A tryptophan on a strand of the target lies at the heart of this binding site, with acidic side chains beside it and a partly hydrophobic helical surface nearby. The target is the Activator of Hsp90 ATPase homologue 1/2-like C-terminal domain-containing protein from Ruaniaceae, and the binder is a 124-residue nanobody. Every interface here is model-generated, and every effect on binding is predicted from those structures rather than measured.

Target sequence: MSIDHAVADLDAGTITRTIRIEAPIRTVWTALTSAEHIATWWGHPSEFPDGWRAGSLGHFVWEDHTFPVRIDELEPQSAFALTWGDLDTTALEQSAAATQVRFTLAADGDTTTVTVLETGFDRLDAAARRAAMDENTGGWNTVLDALRDYTAGRATPADLQAVR

Starting binder: QVQLQESGGGLVQAGGSLRLSCAASGRLSSRFVMGWFRQAPGKEREFVAAVSWSKGSTYYADSVKGRFTISRDNAKNTVFLQMNSLKPEDTAVYYCAGRGFMTSGNRESAYYYWGKGTQVTVSS

Predicted starting complex, target first:
Amino acid sequence: MSIDHAVADLDAGTITRTIRIEAPIRTVWTALTSAEHIATWWGHPSEFPDGWRAGSLGHFVWEDHTFPVRIDELEPQSAFALTWGDLDTTALEQSAAATQVRFTLAADGDTTTVTVLETGFDRLDAAARRAAMDENTGGWNTVLDALRDYTAGRATPADLQAVR
Amino acid sequence: QVQLQESGGGLVQAGGSLRLSCAASGRLSSRFVMGWFRQAPGKEREFVAAVSWSKGSTYYADSVKGRFTISRDNAKNTVFLQMNSLKPEDTAVYYCAGRGFMTSGNRESAYYYWGKGTQVTVSS
Repeated sequence: MSIDHAVADLDAGTITRTIRIEAPIRTVWTALTSAEHIATWWGHPSEFPDGWRAGSLGHFVWEDHTFPVRIDELEPQSAFALTWGDLDTTALEQSAAATQVRFTLAADGDTTTVTVLETGFDRLDAAARRAAMDENTGGWNTVLDALRDYTAGRATPADLQAVR
Repeated sequence: QVQLQESGGGLVQAGGSLRLSCAASGRLSSRFVMGWFRQAPGKEREFVAAVSWSKGSTYYADSVKGRFTISRDNAKNTVFLQMNSLKPEDTAVYYCAGRGFMTSGNRESAYYYWGKGTQVTVSS
């Protein structure tokens, strides 16, 4: 039994979503943690001067903006976590509204369960919290659907295509 | 909760003009993108135009470039679509749509706020 849309908890300041993808965990992991794949399915090109690894600071690109990102956790086929900040700031300490995002993966045969948890909204005042969480709840519904569409039916990472 | 409400639809003769408006309720972040899709009878809903809230960057479908202009008024949380040189093939229900920073691009699936639509009919 799975819950297929995002759930927000305004008091706790958290958003979570769990989906099931008809693809093996190695395929889903590659799509989720490759900068080139992320740029394709998620639409966020990135630059990490010190490389794509846990502890690295860099940025994602969105439209004609950037926002700072730290990779917090990169555990193969298990967990990918990041902290992201405000548009057009260069360092996370400049971001008043930074939140944390954690993806966890679980294999079930040739399928994968992906859970996203975003936390940290509880630092915002009530009006800003509600606005940010409403946007990101809609966002996670769309983003995880895109991940599922990009990966479903792809038996190996080589079956992923950057251009579709 | 952000809600989008369109206005300005109607009947117009070919070659004429209409201006659509879409007002958003609530506070919009600088990460918001608003725009327009349309759906003609028997066809899939298709992208028309969008504008970013932050820098005002605009995007247009090829079929409307040079004829339609999208603009915004951030103070009123409103986006406008000026439609000139209208053709019968522009007849459709026009939907206001919105997305935040979490998604990119102008496919229908990237948008997650939707108005109820307004009819535009261009008679020959």

The binder's CDR3 loop sets F101 against that tryptophan, target W62, and M102 against target W84 and the helix around W140. CDR1 reaches target E135, while CDR2 meets target residues E63 to H65. Each candidate makes one replacement in the working design, the best binder so far by prediction.

## Candidate 1: Y59T

Binder Y59, in CDR2, hydrogen-bonds to target E63. The Y59T variant's predicted binding parallels that of the working design, which keeps its tyrosine. Threonine makes no lasting contact with the target, suggesting that the lost hydrogen bond contributes little.

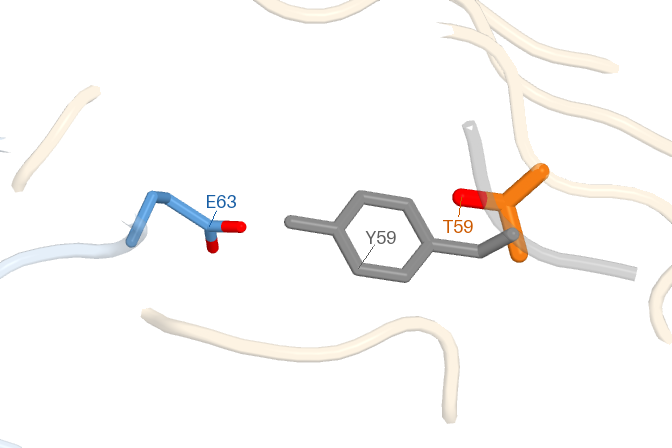
Y59T beside target E63, with the old side chain in gray, the new one in orange and the target in blue. Each close-up shows one of several predicted models, with close polar atoms joined by dashes; only those that persist from model to model count as bonds in the text.

## Candidate 2: R99I

In CDR3, binder R99 forms a salt bridge with target E63. In the model, R99I looks like a far worse binder than the working design. Isoleucine finds no stable partner, the pose shifts, and binder R31 loses its contacts with target L87 and E135. The charge pair probably helps fix the nanobody's orientation.

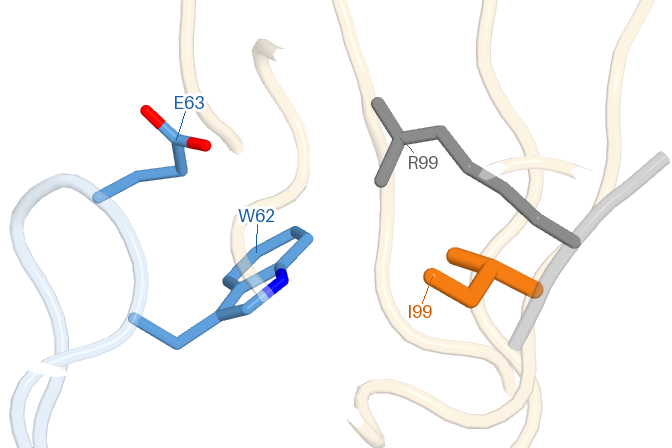
R99I with target W62 and E63.

## Candidate 3: F32A

The ring of binder F32, in CDR1, rests against target E135. F32A is predicted to benefit binding, and it enters the working design. Alanine only grazes E135, but binder R31 now packs against that glutamate and hydrogen-bonds to target N136, and the backbone of binder F101 bonds to E135. Some contacts lapse, including backbone hydrogen bonds from binder S29 and M102. A bulky nonpolar ring is a poor neighbor for a carboxylate, and removing it may let polar groups approach.

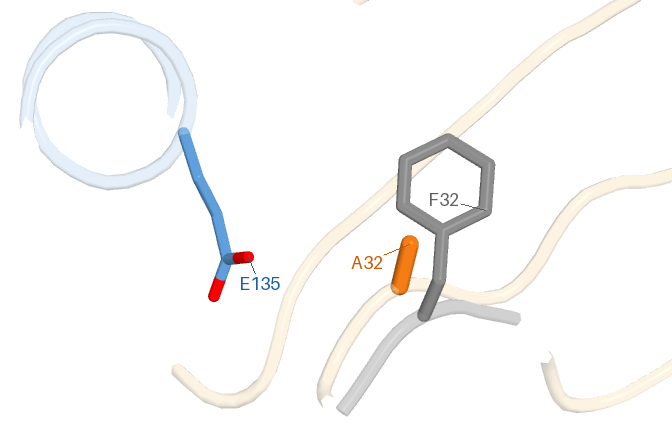
F32A with target E135.

## Candidate 4: S104G

Binder S104, in CDR3, hydrogen-bonds to the backbone of target G43. After S104G, modelled binding falls far below that of the working design. Glycine makes a backbone-to-backbone hydrogen bond with target W42, but the binder shifts and its CDR1 contacts rearrange. The added flexibility of glycine may unsettle the loop.

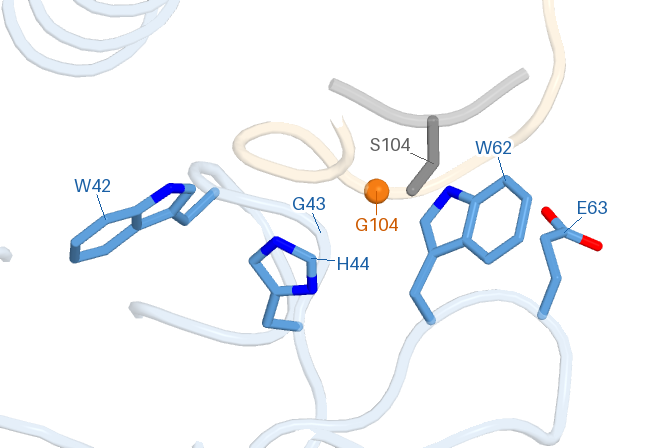
S104G with target W42, G43, H44, W62 and E63.

## Candidate 5: S54R

In the working design, S54 of CDR2 only brushes target H65. The computed binding of S54R matches that of the working design, so serine stays. Arginine lies against target L87, and binder M102 gains backbone hydrogen bonds, while binder R31 stops packing against target E135. The new charge forms no salt bridge, and the other changes appear to cancel.

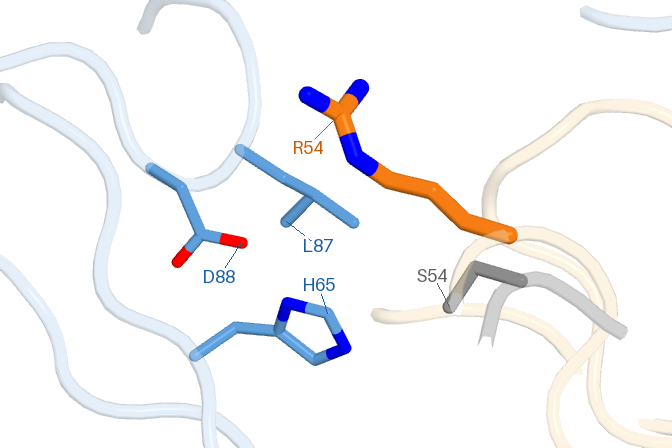
S54R with target H65, L87 and D88.

## Candidate 6: Y112D

Binder Y112, in CDR3, lies across G138, G139 and T142 of the target helix. Y112D emerges from the prediction as a much poorer binder than the working design. The aspartate ends up near target E135 in a shifted pose, and binder R31 loses its salt bridge to that residue. Repulsion between like charges and loss of the ring's packing probably both contribute.

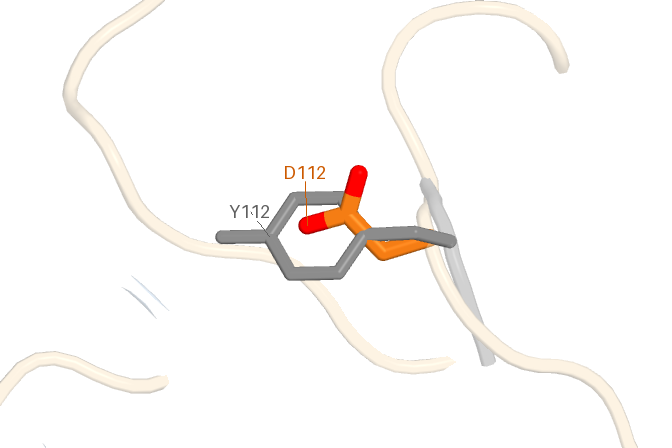
Y112D, with the old binder laid onto the new pose and no target residue near enough to draw.

## Candidate 7: G100H

Binder G100, in CDR3, makes only glancing contact with target W62 and E135. Applied to the working design, G100H is predicted to be severely detrimental to binding. The model cannot place this variant reliably, so no contacts are available to explain the result. A rigid imidazole ring may fit poorly in the space beside the helix.

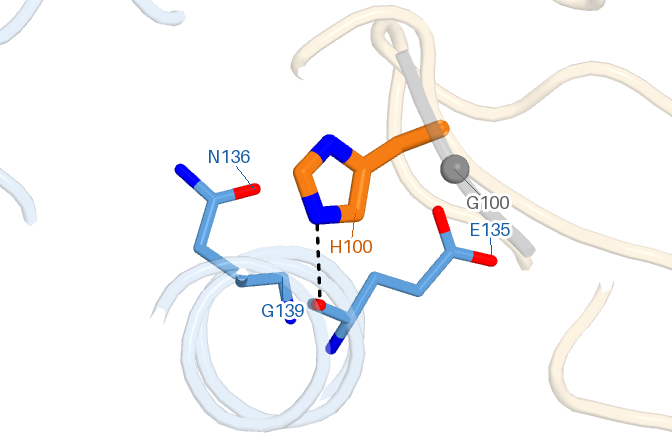
G100H with target E135, N136 and G139.

## Candidate 8: S29T

In CDR1, binder S29 hydrogen-bonds to target E135. Per the model, S29T moves binding upward, and it joins F32A in the working design. Threonine keeps the hydrogen bond and also packs against target A131 and E135. Its extra methyl group seems to add useful contact with the helix, even though the hydrogen bonds that binder R31 and F101 gained with F32A disappear.

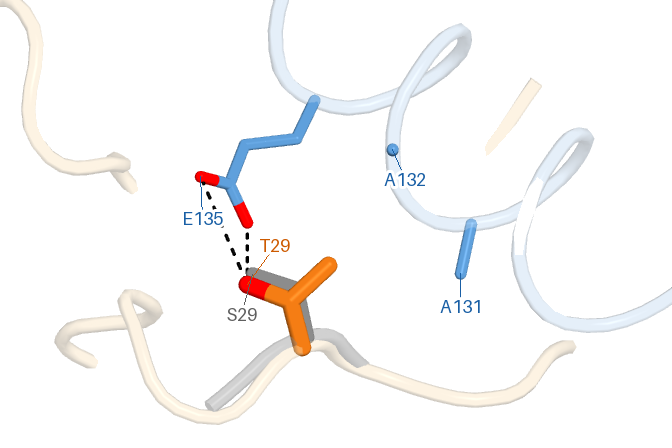
S29T with target A131, A132 and E135.

## Candidate 9: R99D

R99D reverses the charge of the binder residue that pairs with target E63. In predicted binding, the variant underperforms the working design by a wide margin, and no dependable pose emerges. Aspartate would plausibly repel E63, but since neutral isoleucine also fares badly, loss of the arginine's salt bridge is the likelier shared cause.

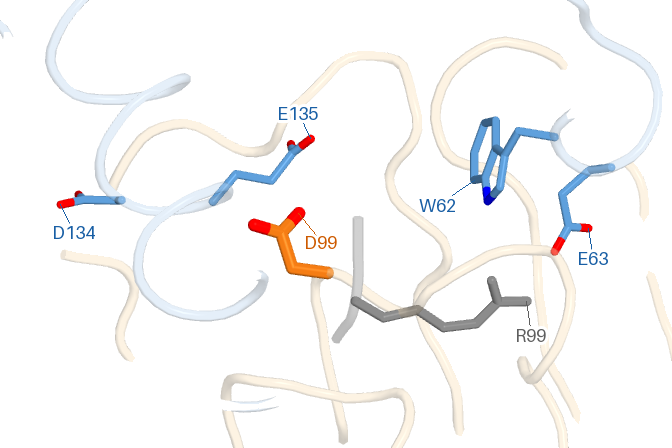
R99D laid onto the earlier design's pose, with target W62, E63, D134 and E135.

## Candidate 10: Y112V

Y112V puts a small, branched side chain in place of the binder ring that covers target G138, G139 and T142. As modelled, it looks like a far weaker binder than the working design. Valine reaches only G138. Glycines leave a flat patch on a helix that suits a broad aromatic ring, and the two replacements at this position suggest that losing such coverage is costly even without charge repulsion.

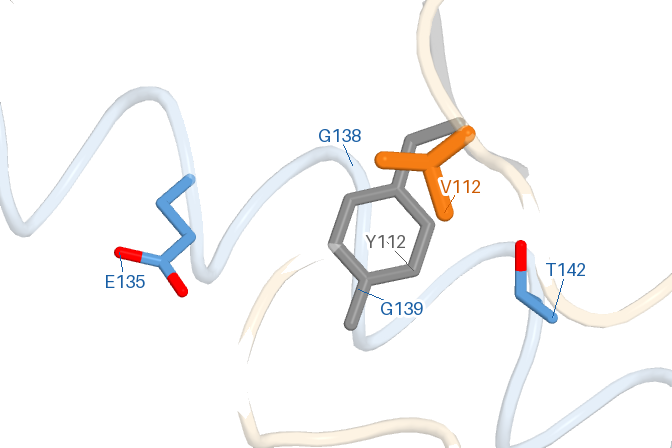
Y112V with target E135, G138, G139 and T142.

## Candidate 11: V33T

Binder V33, in CDR1, sits against target W62. V33T is predicted to harm binding, and the working design keeps valine. Threonine makes only faint contact with target W62 and E63. The two side chains are similar in shape, so the cost probably comes from offering a hydroxyl where the indole favors a methyl group.

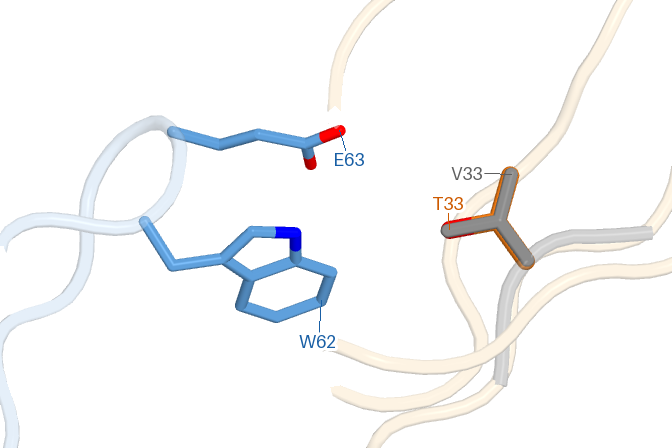
V33T with target W62 and E63.

## Candidate 12: G100N

G100N adds an amide side chain where the binder's glycine skims target W62 and E135. Computed binding rises, and the replacement is carried forward with S29T/F32A. Asparagine hydrogen-bonds to target E135 and N136 and packs against E135. Elsewhere, the backbone of binder T29 bonds to E135, and binder R31 bonds to the backbone of target G85. Smaller than histidine, the amide apparently fits this space and complements its polar lining.

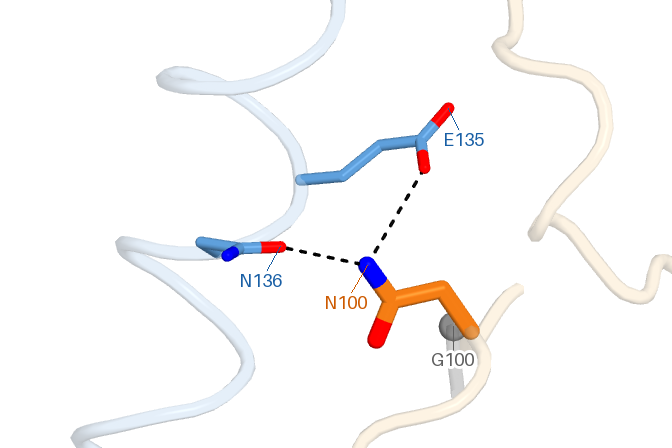
G100N with target E135 and N136.

## Candidate 13: G105Y

The backbone of binder G105, in CDR3, hydrogen-bonds to target E63. The G105Y variant's predicted binding falls far short of the working design's. Tyrosine packs against target W62 and E63, but the backbone bond is gone, and binder Q1, R31 and S54 lose contacts as others form. The ring may prevent the close backbone approach that glycine allows.

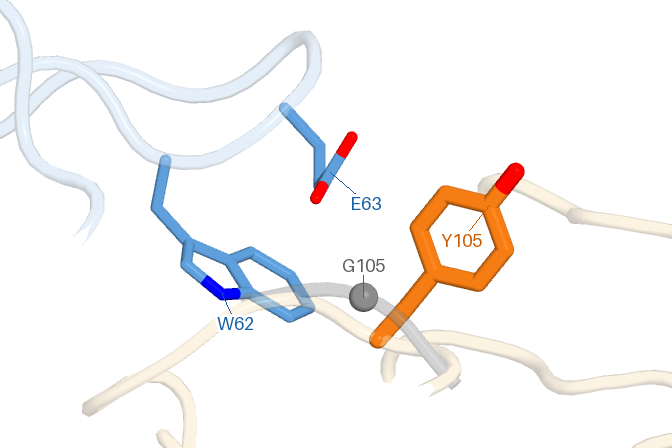
G105Y with target W62 and E63.

## Candidate 14: Y111L

Binder Y111, in CDR3, scarcely reaches target T142. In the model, Y111L looks like a much worse binder than the working design, and its position on the target is uncertain. So slight a contact does not explain the loss. The tyrosine may instead support the shape of CDR3 from within the nanobody.

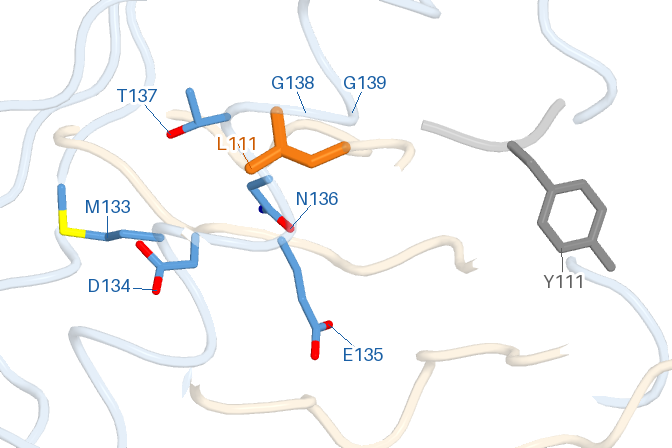
Y111L laid onto the earlier design's pose, with target residues M133 through G139.

## Candidate 15: K55R

In CDR2, binder K55 hydrogen-bonds to the backbone of target D64 and leans on target H65. K55R is predicted to be neutral for binding and is not retained. Arginine keeps both contacts and adds salt bridges to target D64 and D88, while binder Q1 loses its bond to target D134. The new ion pairs may do little more than repay the cost of shedding water.

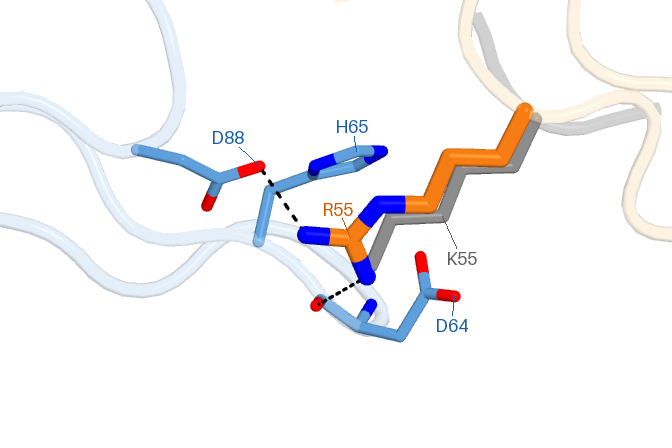
K55R with target D64, H65 and D88.

## Candidate 16: R31K

Binder R31, in CDR1, now engages a target loop, bonding to the G85 backbone, pairing with D86 and resting on L87. After R31K, modelled binding moves neither clearly up nor down, and arginine stays. Lysine preserves the G85 and L87 contacts without the salt bridge, which suggests that this charge pair is dispensable.

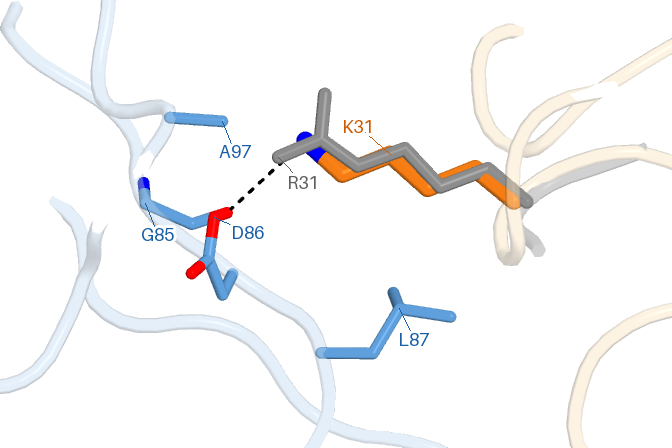
R31K with target G85, D86, L87 and A97.

## Candidate 17: F101I

Binder F101 nestles among target W62, F67 and W84, while its backbone hydrogen-bonds to target H44 and W62. F101I underperforms the working design in predicted binding. Isoleucine keeps the backbone bonds and touches target W62, F67 and L87, but neither it nor binder M102 packs against W84. A flat ring probably fills this aromatic pocket better than a branched aliphatic group.

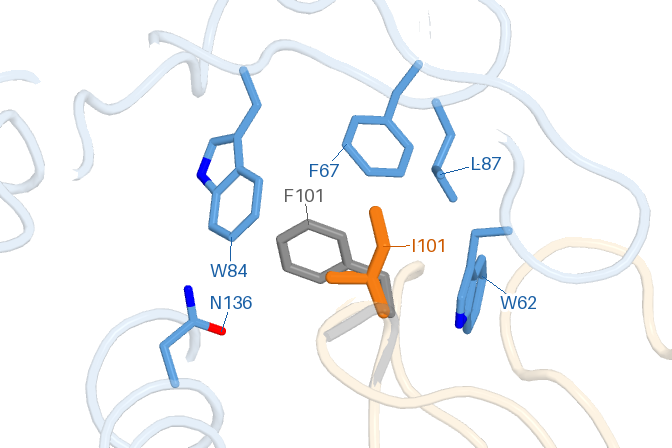
F101I with target W62, F67, W84, L87 and N136.

## Candidate 18: S104V

S104V removes the binder hydroxyl that bonds to the backbone of target G43. By prediction, the variant looks like neither a better nor a worse binder, and the working design is unchanged. Valine packs against G43 instead. Set beside S104G, this suggests that having a side chain, perhaps to restrain the loop, matters more than the hydrogen bond.

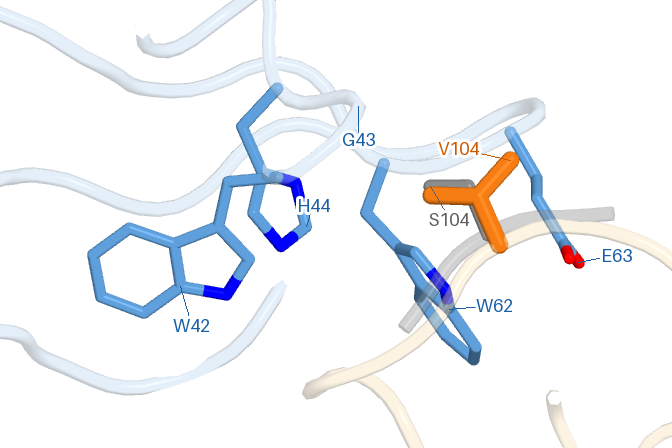
S104V with target W42, G43, H44, W62 and E63.

## What the target asks of a binder

The best design overall is S29T/F32A/G100N. Its interface is modelled with confidence, and it is predicted to bind far better than the starting nanobody.

Final binder: QVQLQESGGGLVQAGGSLRLSCAASGRLTSRAVMGWFRQAPGKEREFVAAVSWSKGSTYYADSVKGRFTISRDNAKNTVFLQMNSLKPEDTAVYYCAGRNFMTSGNRESAYYYWGKGTQVTVSS

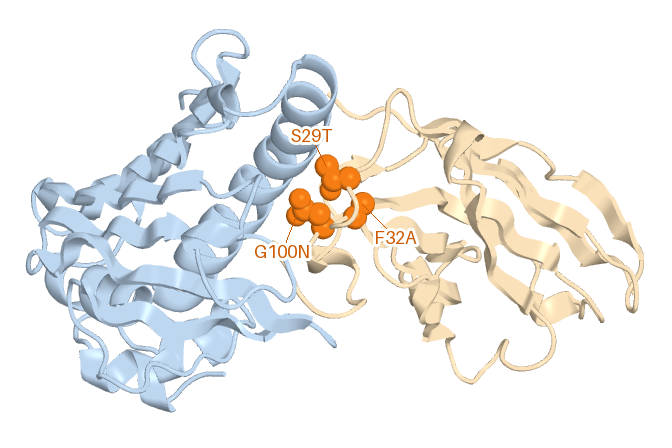
The final complex, with the target in pale blue, the binder in pale orange and the side chains that differ from the start as orange spheres.

The predictions favor a nonpolar center built mainly from CDR3. An aromatic ring at binder position 101 suits target W62, F67 and W84, another at 112 covers the flat patch at target G138 and G139, and valine at 33 flanks target W62. Binder M102 also packs extensively, although no candidate tests it. Among the charge pairs, binder R99 with target E63 appears the one to preserve.

The predicted gains cluster around target E135, which favors compact neighbors on the binder: threonine at 29 to bond and pack, alanine at 32 to leave room, and asparagine at 100 to bridge target E135 and N136. The replacements tried at binder positions 31, 54, 55 and 59 change little, even when they add salt bridges.

The predictions disfavor aspartate or aliphatic substitutes at binder positions 99 and 112, bulky rings at 100 and 105, a hydroxyl at 33 and glycine at 104. They also favor keeping binder Y111, despite how little of the target it touches.